User: What surface does this nanobody cover on its target, a bacterial DUF6898 domain-containing protein?

Target: MTDNPLKNREVIIEFQQIGTIVRVSAMDVKTLTEAIIQGPANTPKPILERNALKKLEYTLKKKGIIPA

Starting nanobody: QVQLVETGGGLVQPGGSLRLSCTASGFTLSSYLMNWVRQAPGKGLEWLSGISSGSGRTYYADSVKGRFTISRDNAKNTLYLQMNSLQPDDTAVYFCAKARFVIIGGNDVRLLDAYWGQGTQVTVSS

Predicted complex (target, then binder):
């Protein structure tokens, strides 16, 4: 298995349901970098978690906080 | 061996205050995200507060913001939770936890890659 680029980072993930939409925030605790996704409220939570973490990973790489 | 030991719980009247302590051994507290969570009888886990590695930025659930204060003493490798204006709904077992991922969703809180203390009972009753 390839290294997880978030392996050594601390993340807070928050789900907020707004009617039929769920907003998911993944925040890198050290830098306060936040990635936000939205999806249908009936989406399985593991899918939403993975997508939020992927977007956070992309954002951290683009900002040079973690290696590309 | 990683250990977390919570102390300072007890019986307190409504409106009262308590300070919980959590002493860590086997790791350096300030190198990790540290959290306080609680579990009331018959209920799920509730995340209350976190303090970041390094800079010590603090985070609070809305339900305790303004009443509870998380802090740490790096020299003593000890995490604290100062609880003021306590009410009967604050009755629970309180845990400190080292976690990499804190997931807060509706009625479900999950801590991943986590180590937990044994907990300390807080009872708020007249």
């Amino acid at each position: 298995m390839t290294d997880n680029p978030l392996k050594n980072r601390e993340v807070i993930i928050e789900f907020q349901q707004i009617g039929t939409i769920v907003r998911v925030s993944a925040m890198d605790v050290k830098t306060l970098t936040e990635a936000i996704i939205q999806g249908p409220a009936n989406t399985p939570k593991p899918i939403l978690e993975r997508n939020a973490l992927k977007k956070l990973e992309y954002t951290l790489k683009k900002k040079g906080i973690i290696p590309a | 061996q990683v250990q977390l030991v919570e102390t300072g719980g007890g019986l307190v009247q409504p409106g009262g205050s308590l300070r919980l302590s959590c002493t860590a051994s086997g790791f350096t507290l300030s190198s990790y995200l540290m959290n306080w969570v609680r579990q009331a009888p018959g209920k799920g886990l509730e995340w209350l507060s976190g303090i970041s590695s390094g800079s010590g930025r603090t985070y609070y659930a809305d339900s305790v913001k303004g009443r509870f204060t998380i802090s740490r003493d790096n020299a003593k490798n000890t995490l604290y939770l100062q609880m003021n204006s306590l009410q009967p709904d604050d009755t629970a077992v309180y845990f400190c936890a080292k976690a990499r991922f804190v997931i807060i969703g509706g009625n479900d809180v999950r801590l991943l890659d986590a180590y937990w203390g044994q907990g300390t009972q807080v009872t708020v009753s007249s």

Advisor: It covers the target strand from Val11 to Phe15, the preceding loop, a nonpolar patch around Val29 and Leu32, and Glu49 on a helix. The nanobody's CDR3 loop pairs with the strand, while CDR1 and CDR2 meet target Glu10 and the patch. All structures and outcomes here are computed predictions, unconfirmed by experiment.

Numbering is sequential along each chain. Each variant is made from and compared with the baseline, the best design so far, and every replacement is in the nanobody.

User: What does histidine in place of Arg100 do?

Advisor: Predicted affinity is much lower. In CDR3, Arg100 hydrogen-bonds to the backbone of target Leu6, Lys7 and Arg9. Histidine is probably too short to do the same, although its complex is too uncertain to show new contacts.

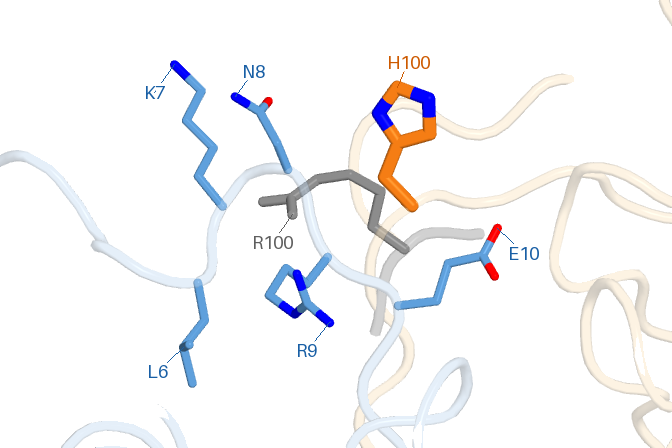
Histidine (orange) in place of Arg100 (gray), with target Leu6 to Glu10 in blue. Only one of the repeated predictions is pictured each time, with dashes for its possible hydrogen bonds; the text counts only contacts that most of the models share.

User: And lysine in place of Ser53?

Advisor: This variant is predicted to bind much worse. Ser53, in CDR2, hydrogen-bonds to target Glu10. Lysine offers a complementary charge but may be too long for the space; its position cannot be reliably modelled.

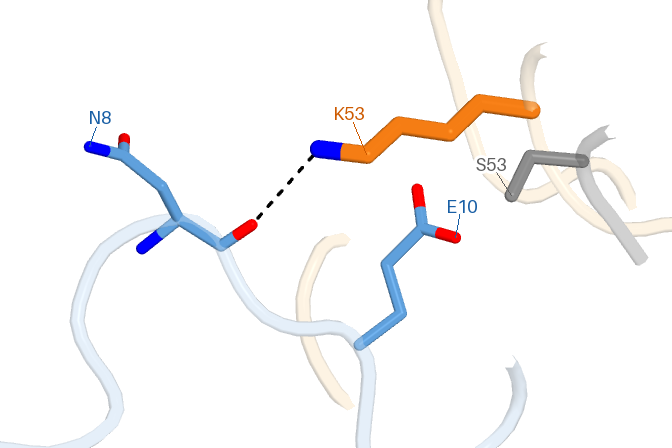
Lysine in place of Ser53, with target Asn8 and Glu10.

User: What about isoleucine in place of Val102 with aspartate in place of Leu112?

Advisor: The pair is predicted to impair binding severely. Within CDR3, Val102 makes backbone hydrogen bonds with target Val11 and Ile13, while Leu112 has no consistent target contact. The variant has no dependable binding geometry, and this result alone cannot separate the replacements.

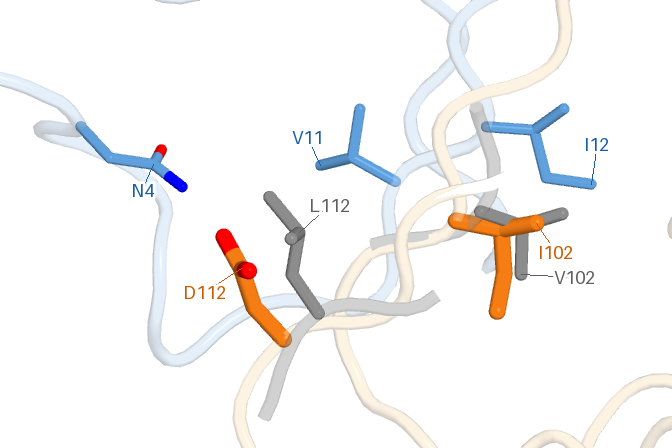
Isoleucine in place of Val102 and aspartate in place of Leu112, with target Asn4, Val11 and Ile12.

User: Lysine in place of Leu33?

Advisor: It is expected to be a much weaker binder. Leu33, in CDR1, rests against target Glu10 and Val29 and hydrogen-bonds to Glu10 through its backbone. The new arrangement is uncertain, but a charge probably suits this partly nonpolar spot poorly.

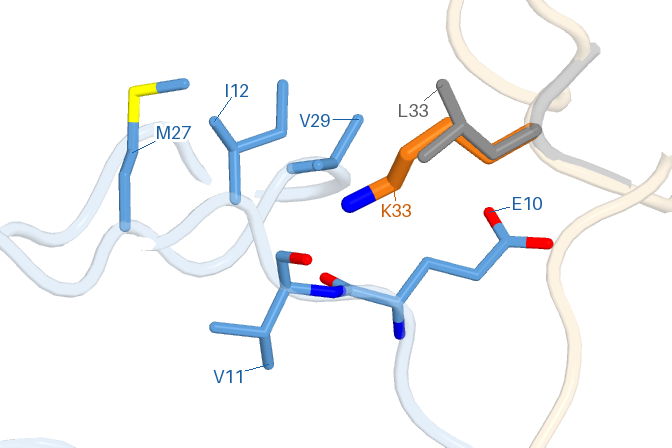
Lysine in place of Leu33, overlaid on the baseline pose, with target Glu10, Ile12 and Val29.

User: How does tyrosine in place of Arg100 fare?

Advisor: It is predicted to bind far worse. No trustworthy complex emerges, but a rigid ring with one hydroxyl seems unable to reproduce arginine's hydrogen bonds to the target loop.

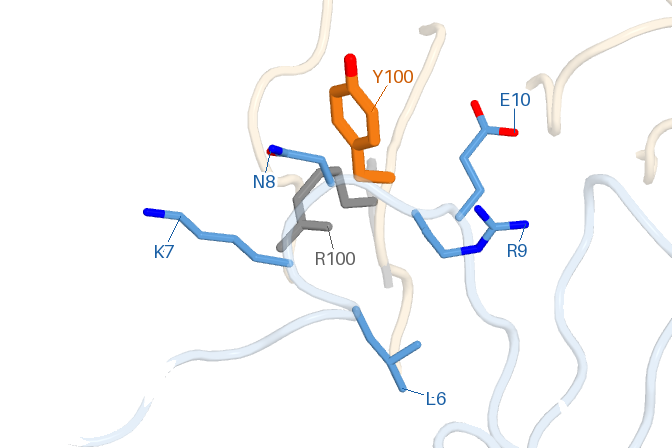
Tyrosine in place of Arg100, with target Leu6 to Glu10.

User: And glycine in place of Arg100?

Advisor: Predicted affinity is far lower. Glycine removes the side chain that lies along target Lys7 and may also loosen CDR3. The nanobody's placement becomes unclear.

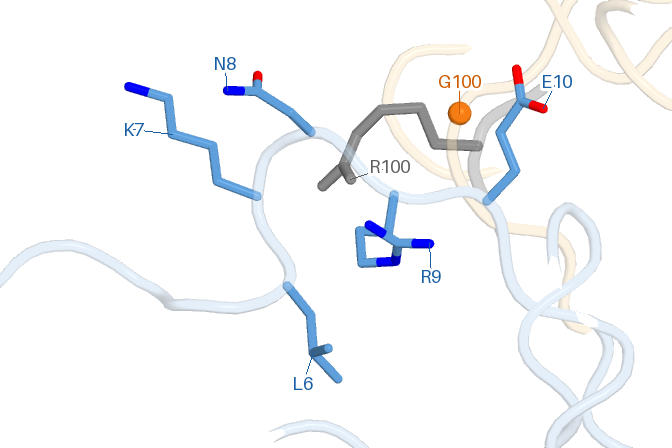
Glycine in place of Arg100, overlaid on the baseline pose, with target Leu6 to Glu10.

User: What happens with arginine in place of Tyr32?

Advisor: It is predicted to bind worse. Tyr32, in CDR1, only grazes target Glu10, and the variant cannot be placed reliably, so the contacts do not explain the loss.

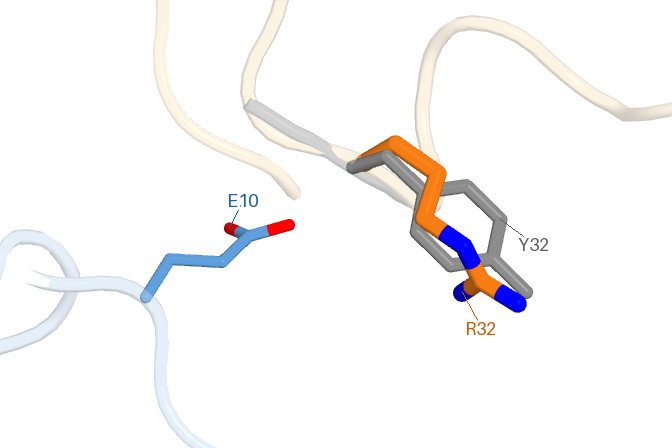
Arginine in place of Tyr32, with target Glu10.

User: Proline in place of Leu33?

Advisor: This is predicted to impair binding greatly. Proline lacks a backbone amide hydrogen and leucine's reach, so it could lose both the bond to target Glu10 and the contact with Val29. The structure is too doubtful to confirm that.

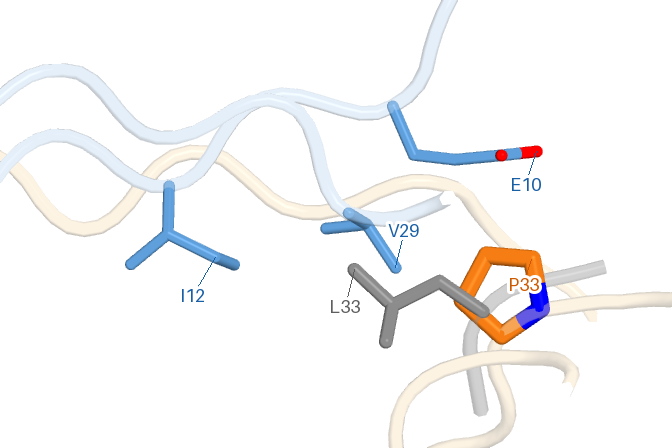
Proline in place of Leu33, with target Glu10, Ile12 and Val29.

User: Arginine in place of Ser31, together with histidine in place of Leu33?

Advisor: The variant is expected to be a far weaker binder. Ser31, in CDR1, merely brushes target Glu10. Losing leucine's nonpolar contact is a plausible cause, but neither replacement is isolated and the new contacts are unknown.

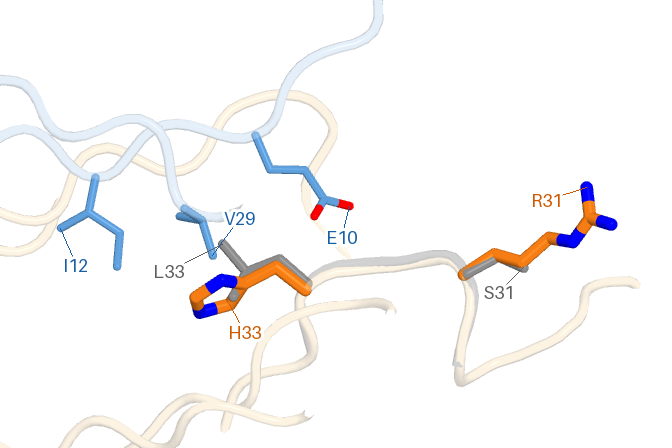
Arginine in place of Ser31 and histidine in place of Leu33, overlaid on the baseline pose, with target Glu10, Ile12 and Val29.

User: What about glutamate in place of Arg100?

Advisor: Predicted affinity is much lower. The complex is unresolved, but glutamate's carboxylate cannot donate hydrogen bonds, making it a likely mismatch for the target loop's backbone oxygens.

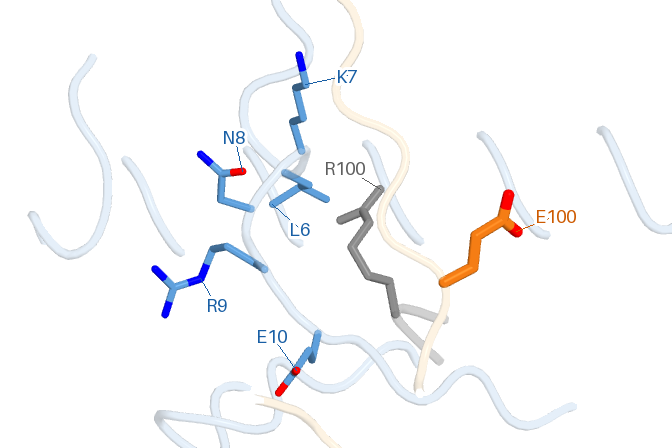
Glutamate in place of Arg100, overlaid on the baseline pose, with target Leu6 to Glu10.

User: Aspartate in place of Ser31, plus glycine in place of Arg100?

Advisor: This variant is predicted to bind much worse, with no clear placement on the target. Gly100 alone already causes a large loss, so the effect of an acid near target Glu10 cannot be judged.

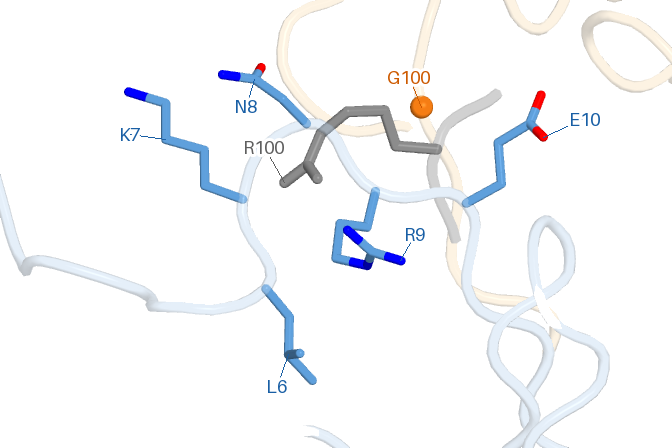
Glycine in place of Arg100, with target Leu6 to Glu10.

User: How about methionine in place of Val102?

Advisor: It is predicted to impair binding sharply. Valine's compact, branched shape favors an extended backbone, as needed beside target Val11 and Ile13. The longer methionine may disturb that pairing, though its geometry is uncertain.

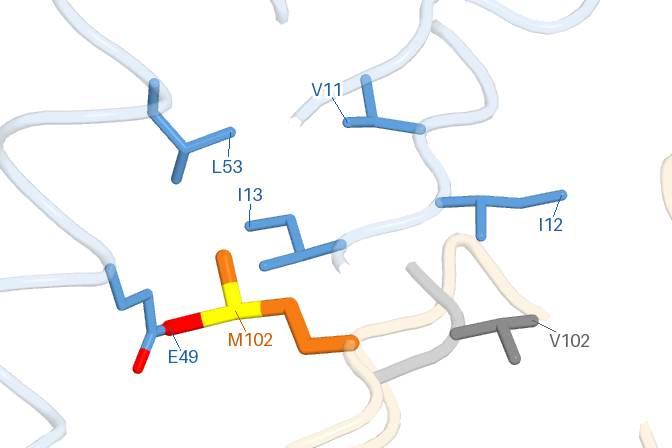
Methionine in place of Val102, with target Val11 to Ile13, Glu49 and Leu53.

User: And isoleucine in place of Val102 by itself?

Advisor: Predicted affinity is lower. No reliable structure shows why, but even one extra carbon may crowd the paired strands. The loss is larger when Asp112 accompanies it, suggesting that the aspartate adds its own cost.

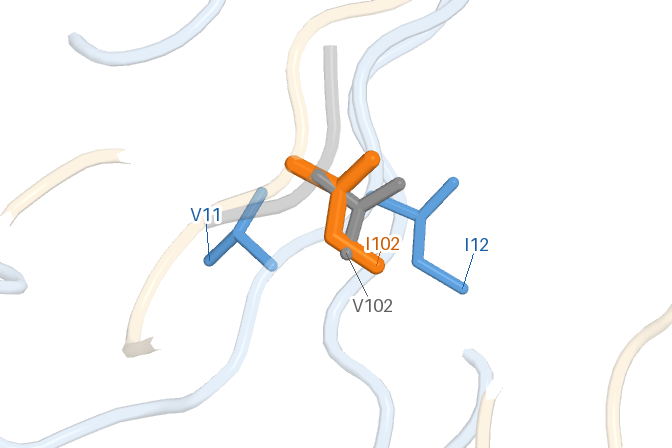
Isoleucine in place of Val102, with target Val11 and Ile12.

User: Asparagine in place of Tyr32?

Advisor: This is expected to be a weaker binder. Its contacts are undetermined, and tyrosine's marginal touch on target Glu10 explains little. The ring might instead support the nanobody's own loops.

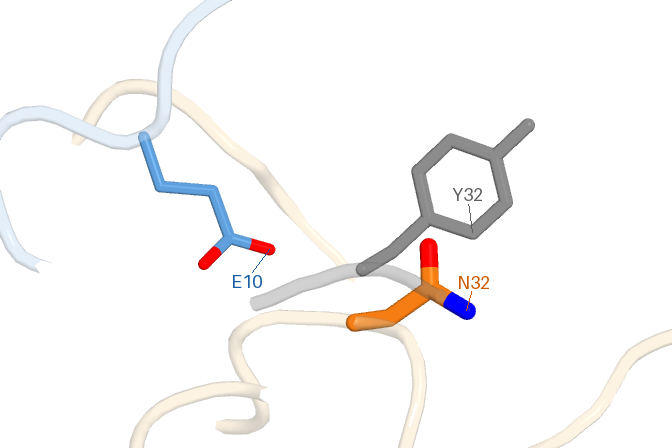
Asparagine in place of Tyr32, with target Glu10.

User: What does glycine in place of Ile103 do?

Advisor: Predicted affinity is far lower. Ile103, in CDR3, nestles against target Ile13 and Phe15. Glycine gives up that hydrophobic surface and probably makes the strand floppier, and no convincing complex is modelled.

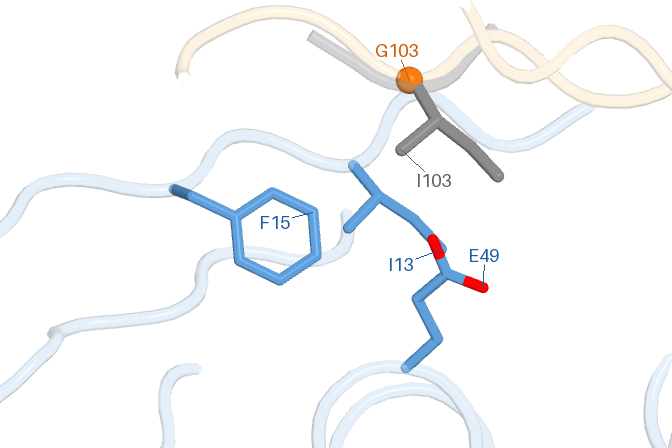
Glycine in place of Ile103, with target Ile13, Phe15 and Glu49.

User: Threonine in place of Gly105?

Advisor: It is predicted to bind better and becomes the baseline. Gly105, in CDR3, hardly reaches target Phe15 and Lys45, whereas threonine leans against Lys45. The added contact and a stiffer backbone may both help. Nanobody Ser53 loses its hydrogen bond to target Glu10, so that bond appears dispensable.

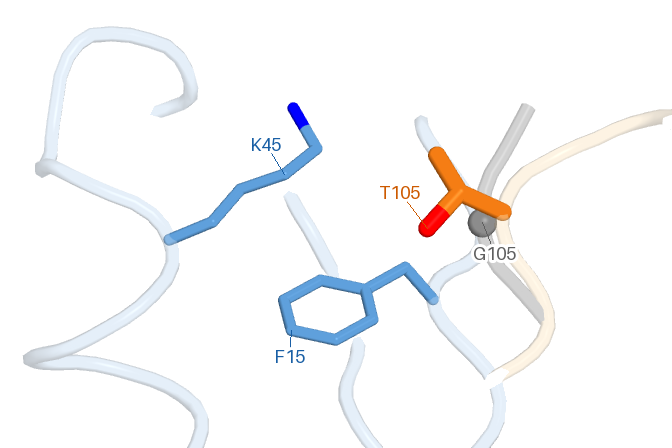
Threonine in place of Gly105, with target Phe15 and Lys45.

User: What about threonine in place of Tyr32 with serine in place of Arg100?

Advisor: Predicted affinity is much lower than the new baseline's. Thr32, like tyrosine, only skims target Glu10. Ser100 keeps the backbone pairing with target Val11 and touches Glu10, but loses arginine's hydrogen bonds to Leu6 and Lys7. Elsewhere, nanobody Ser53 regains its bond to target Glu10, and nanobody Leu33 parts from target Val29. The lost loop bonds are a likely factor, though either replacement could contribute.

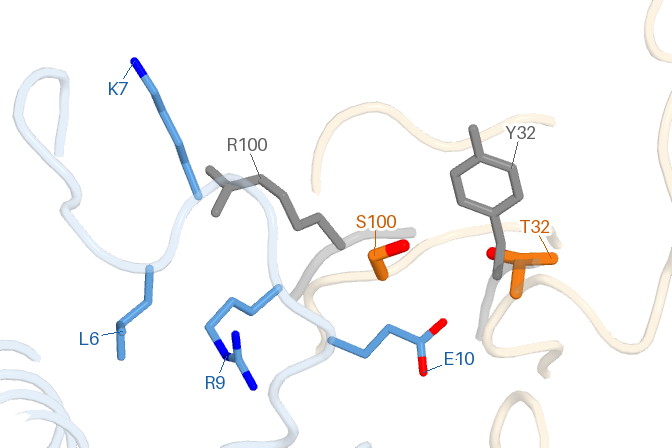
Threonine in place of Tyr32 and serine in place of Arg100, with target Leu6, Lys7, Arg9 and Glu10.

User: Isoleucine in place of Phe101?

Advisor: This is predicted to improve binding, and it joins Thr105 in the baseline. In CDR3, phenylalanine contacts target Val11 and Leu53, while isoleucine sits against Ile13. Nanobody Ile103 now touches target Glu49, and nanobody Ser53 again bonds to target Glu10. A smaller, branched hydrophobic residue may let the strands fit together more comfortably.

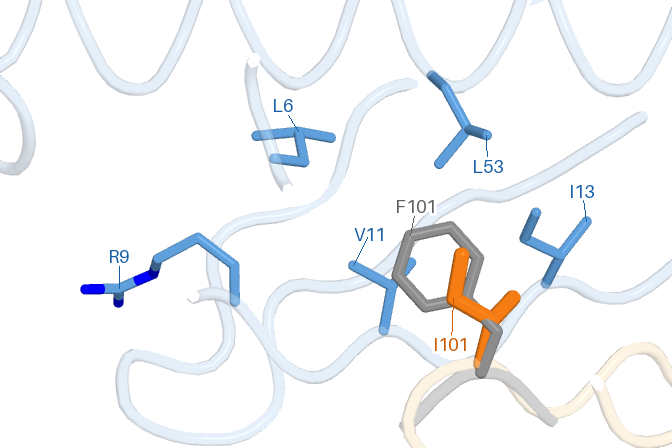
Isoleucine in place of Phe101, with target Val11, Ile13 and Leu53.

User: Leucine in place of Ser52, along with arginine in place of Leu112?

Advisor: The variant is expected to be a stronger binder, and both replacements are kept. In CDR2, Leu52 settles against target Val29, which serine scarcely reaches. Arg112 forms a salt bridge with target Glu49, where leucine has no lasting contact. Nanobody Tyr32 and Leu33 gain contacts with target Glu10 and Ile12 respectively, while nanobody Arg57 and Tyr59 lose theirs with target Leu32 and Met27. Nanobody Arg100 also stops touching target Glu10. Both replacements look chemically suitable, but neither can be credited alone.

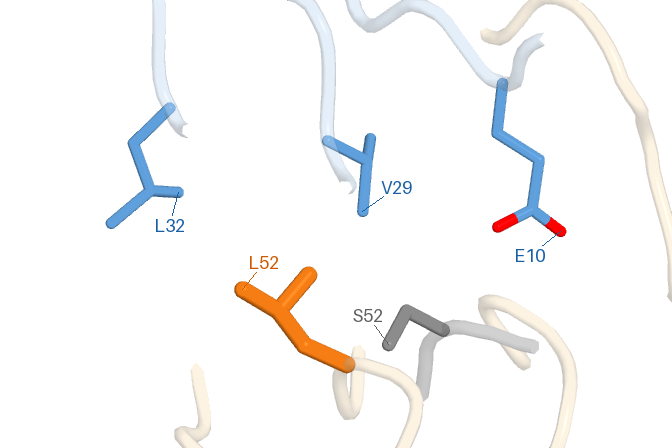
Leucine in place of Ser52, with target Glu10, Val29 and Leu32.

User: Which design ranks highest overall?

Advisor: The one carrying Leu52, Ile101, Thr105 and Arg112. Its predicted affinity is much higher than the starting nanobody's, and its interface is modelled with confidence.

Its sequence is: QVQLVETGGGLVQPGGSLRLSCTASGFTLSSYLMNWVRQAPGKGLEWLSGILSGSGRTYYADSVKGRFTISRDNAKNTLYLQMNSLQPDDTAVYFCAKARIVIITGNDVRLRDAYWGQGTQVTVSS

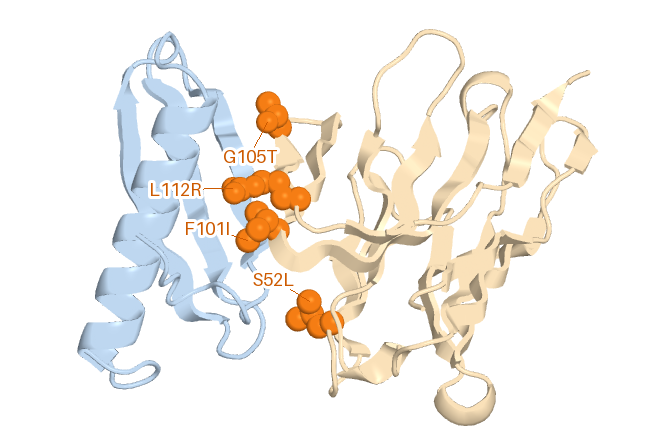
The whole final complex, with the target pale blue, the nanobody pale orange and side chains that differ from the start as orange spheres.

User: So what does this target want from a binder?

Advisor: The predictions favor a CDR3 that pairs with target Val11, Ile13 and Phe15 through the backbone of nanobody positions 100, 102 and 104. Arginine suits position 100, reaching the target backbone at Leu6 and Lys7. Branched side chains suit the stretch that follows: isoleucine at 101 and 103 against the strand's hydrophobic face, compact valine at 102, and threonine at 105, which in the final design rests on target Phe15.

Around that core, they favor leucine at nanobody position 33 against target Ile12 and Val29, and tyrosine at 32 beside target Glu10. Nanobody Leu52 and Arg112 are favored as a pair, the first covering target Val29 and the second joining nanobody Arg110 at target Glu49.

They argue against replacing Arg100, enlarging Val102, stripping the side chain from Ile103, putting lysine or proline at 33, lysine at 53, or arginine or asparagine at 32, and probably against an acid at 112.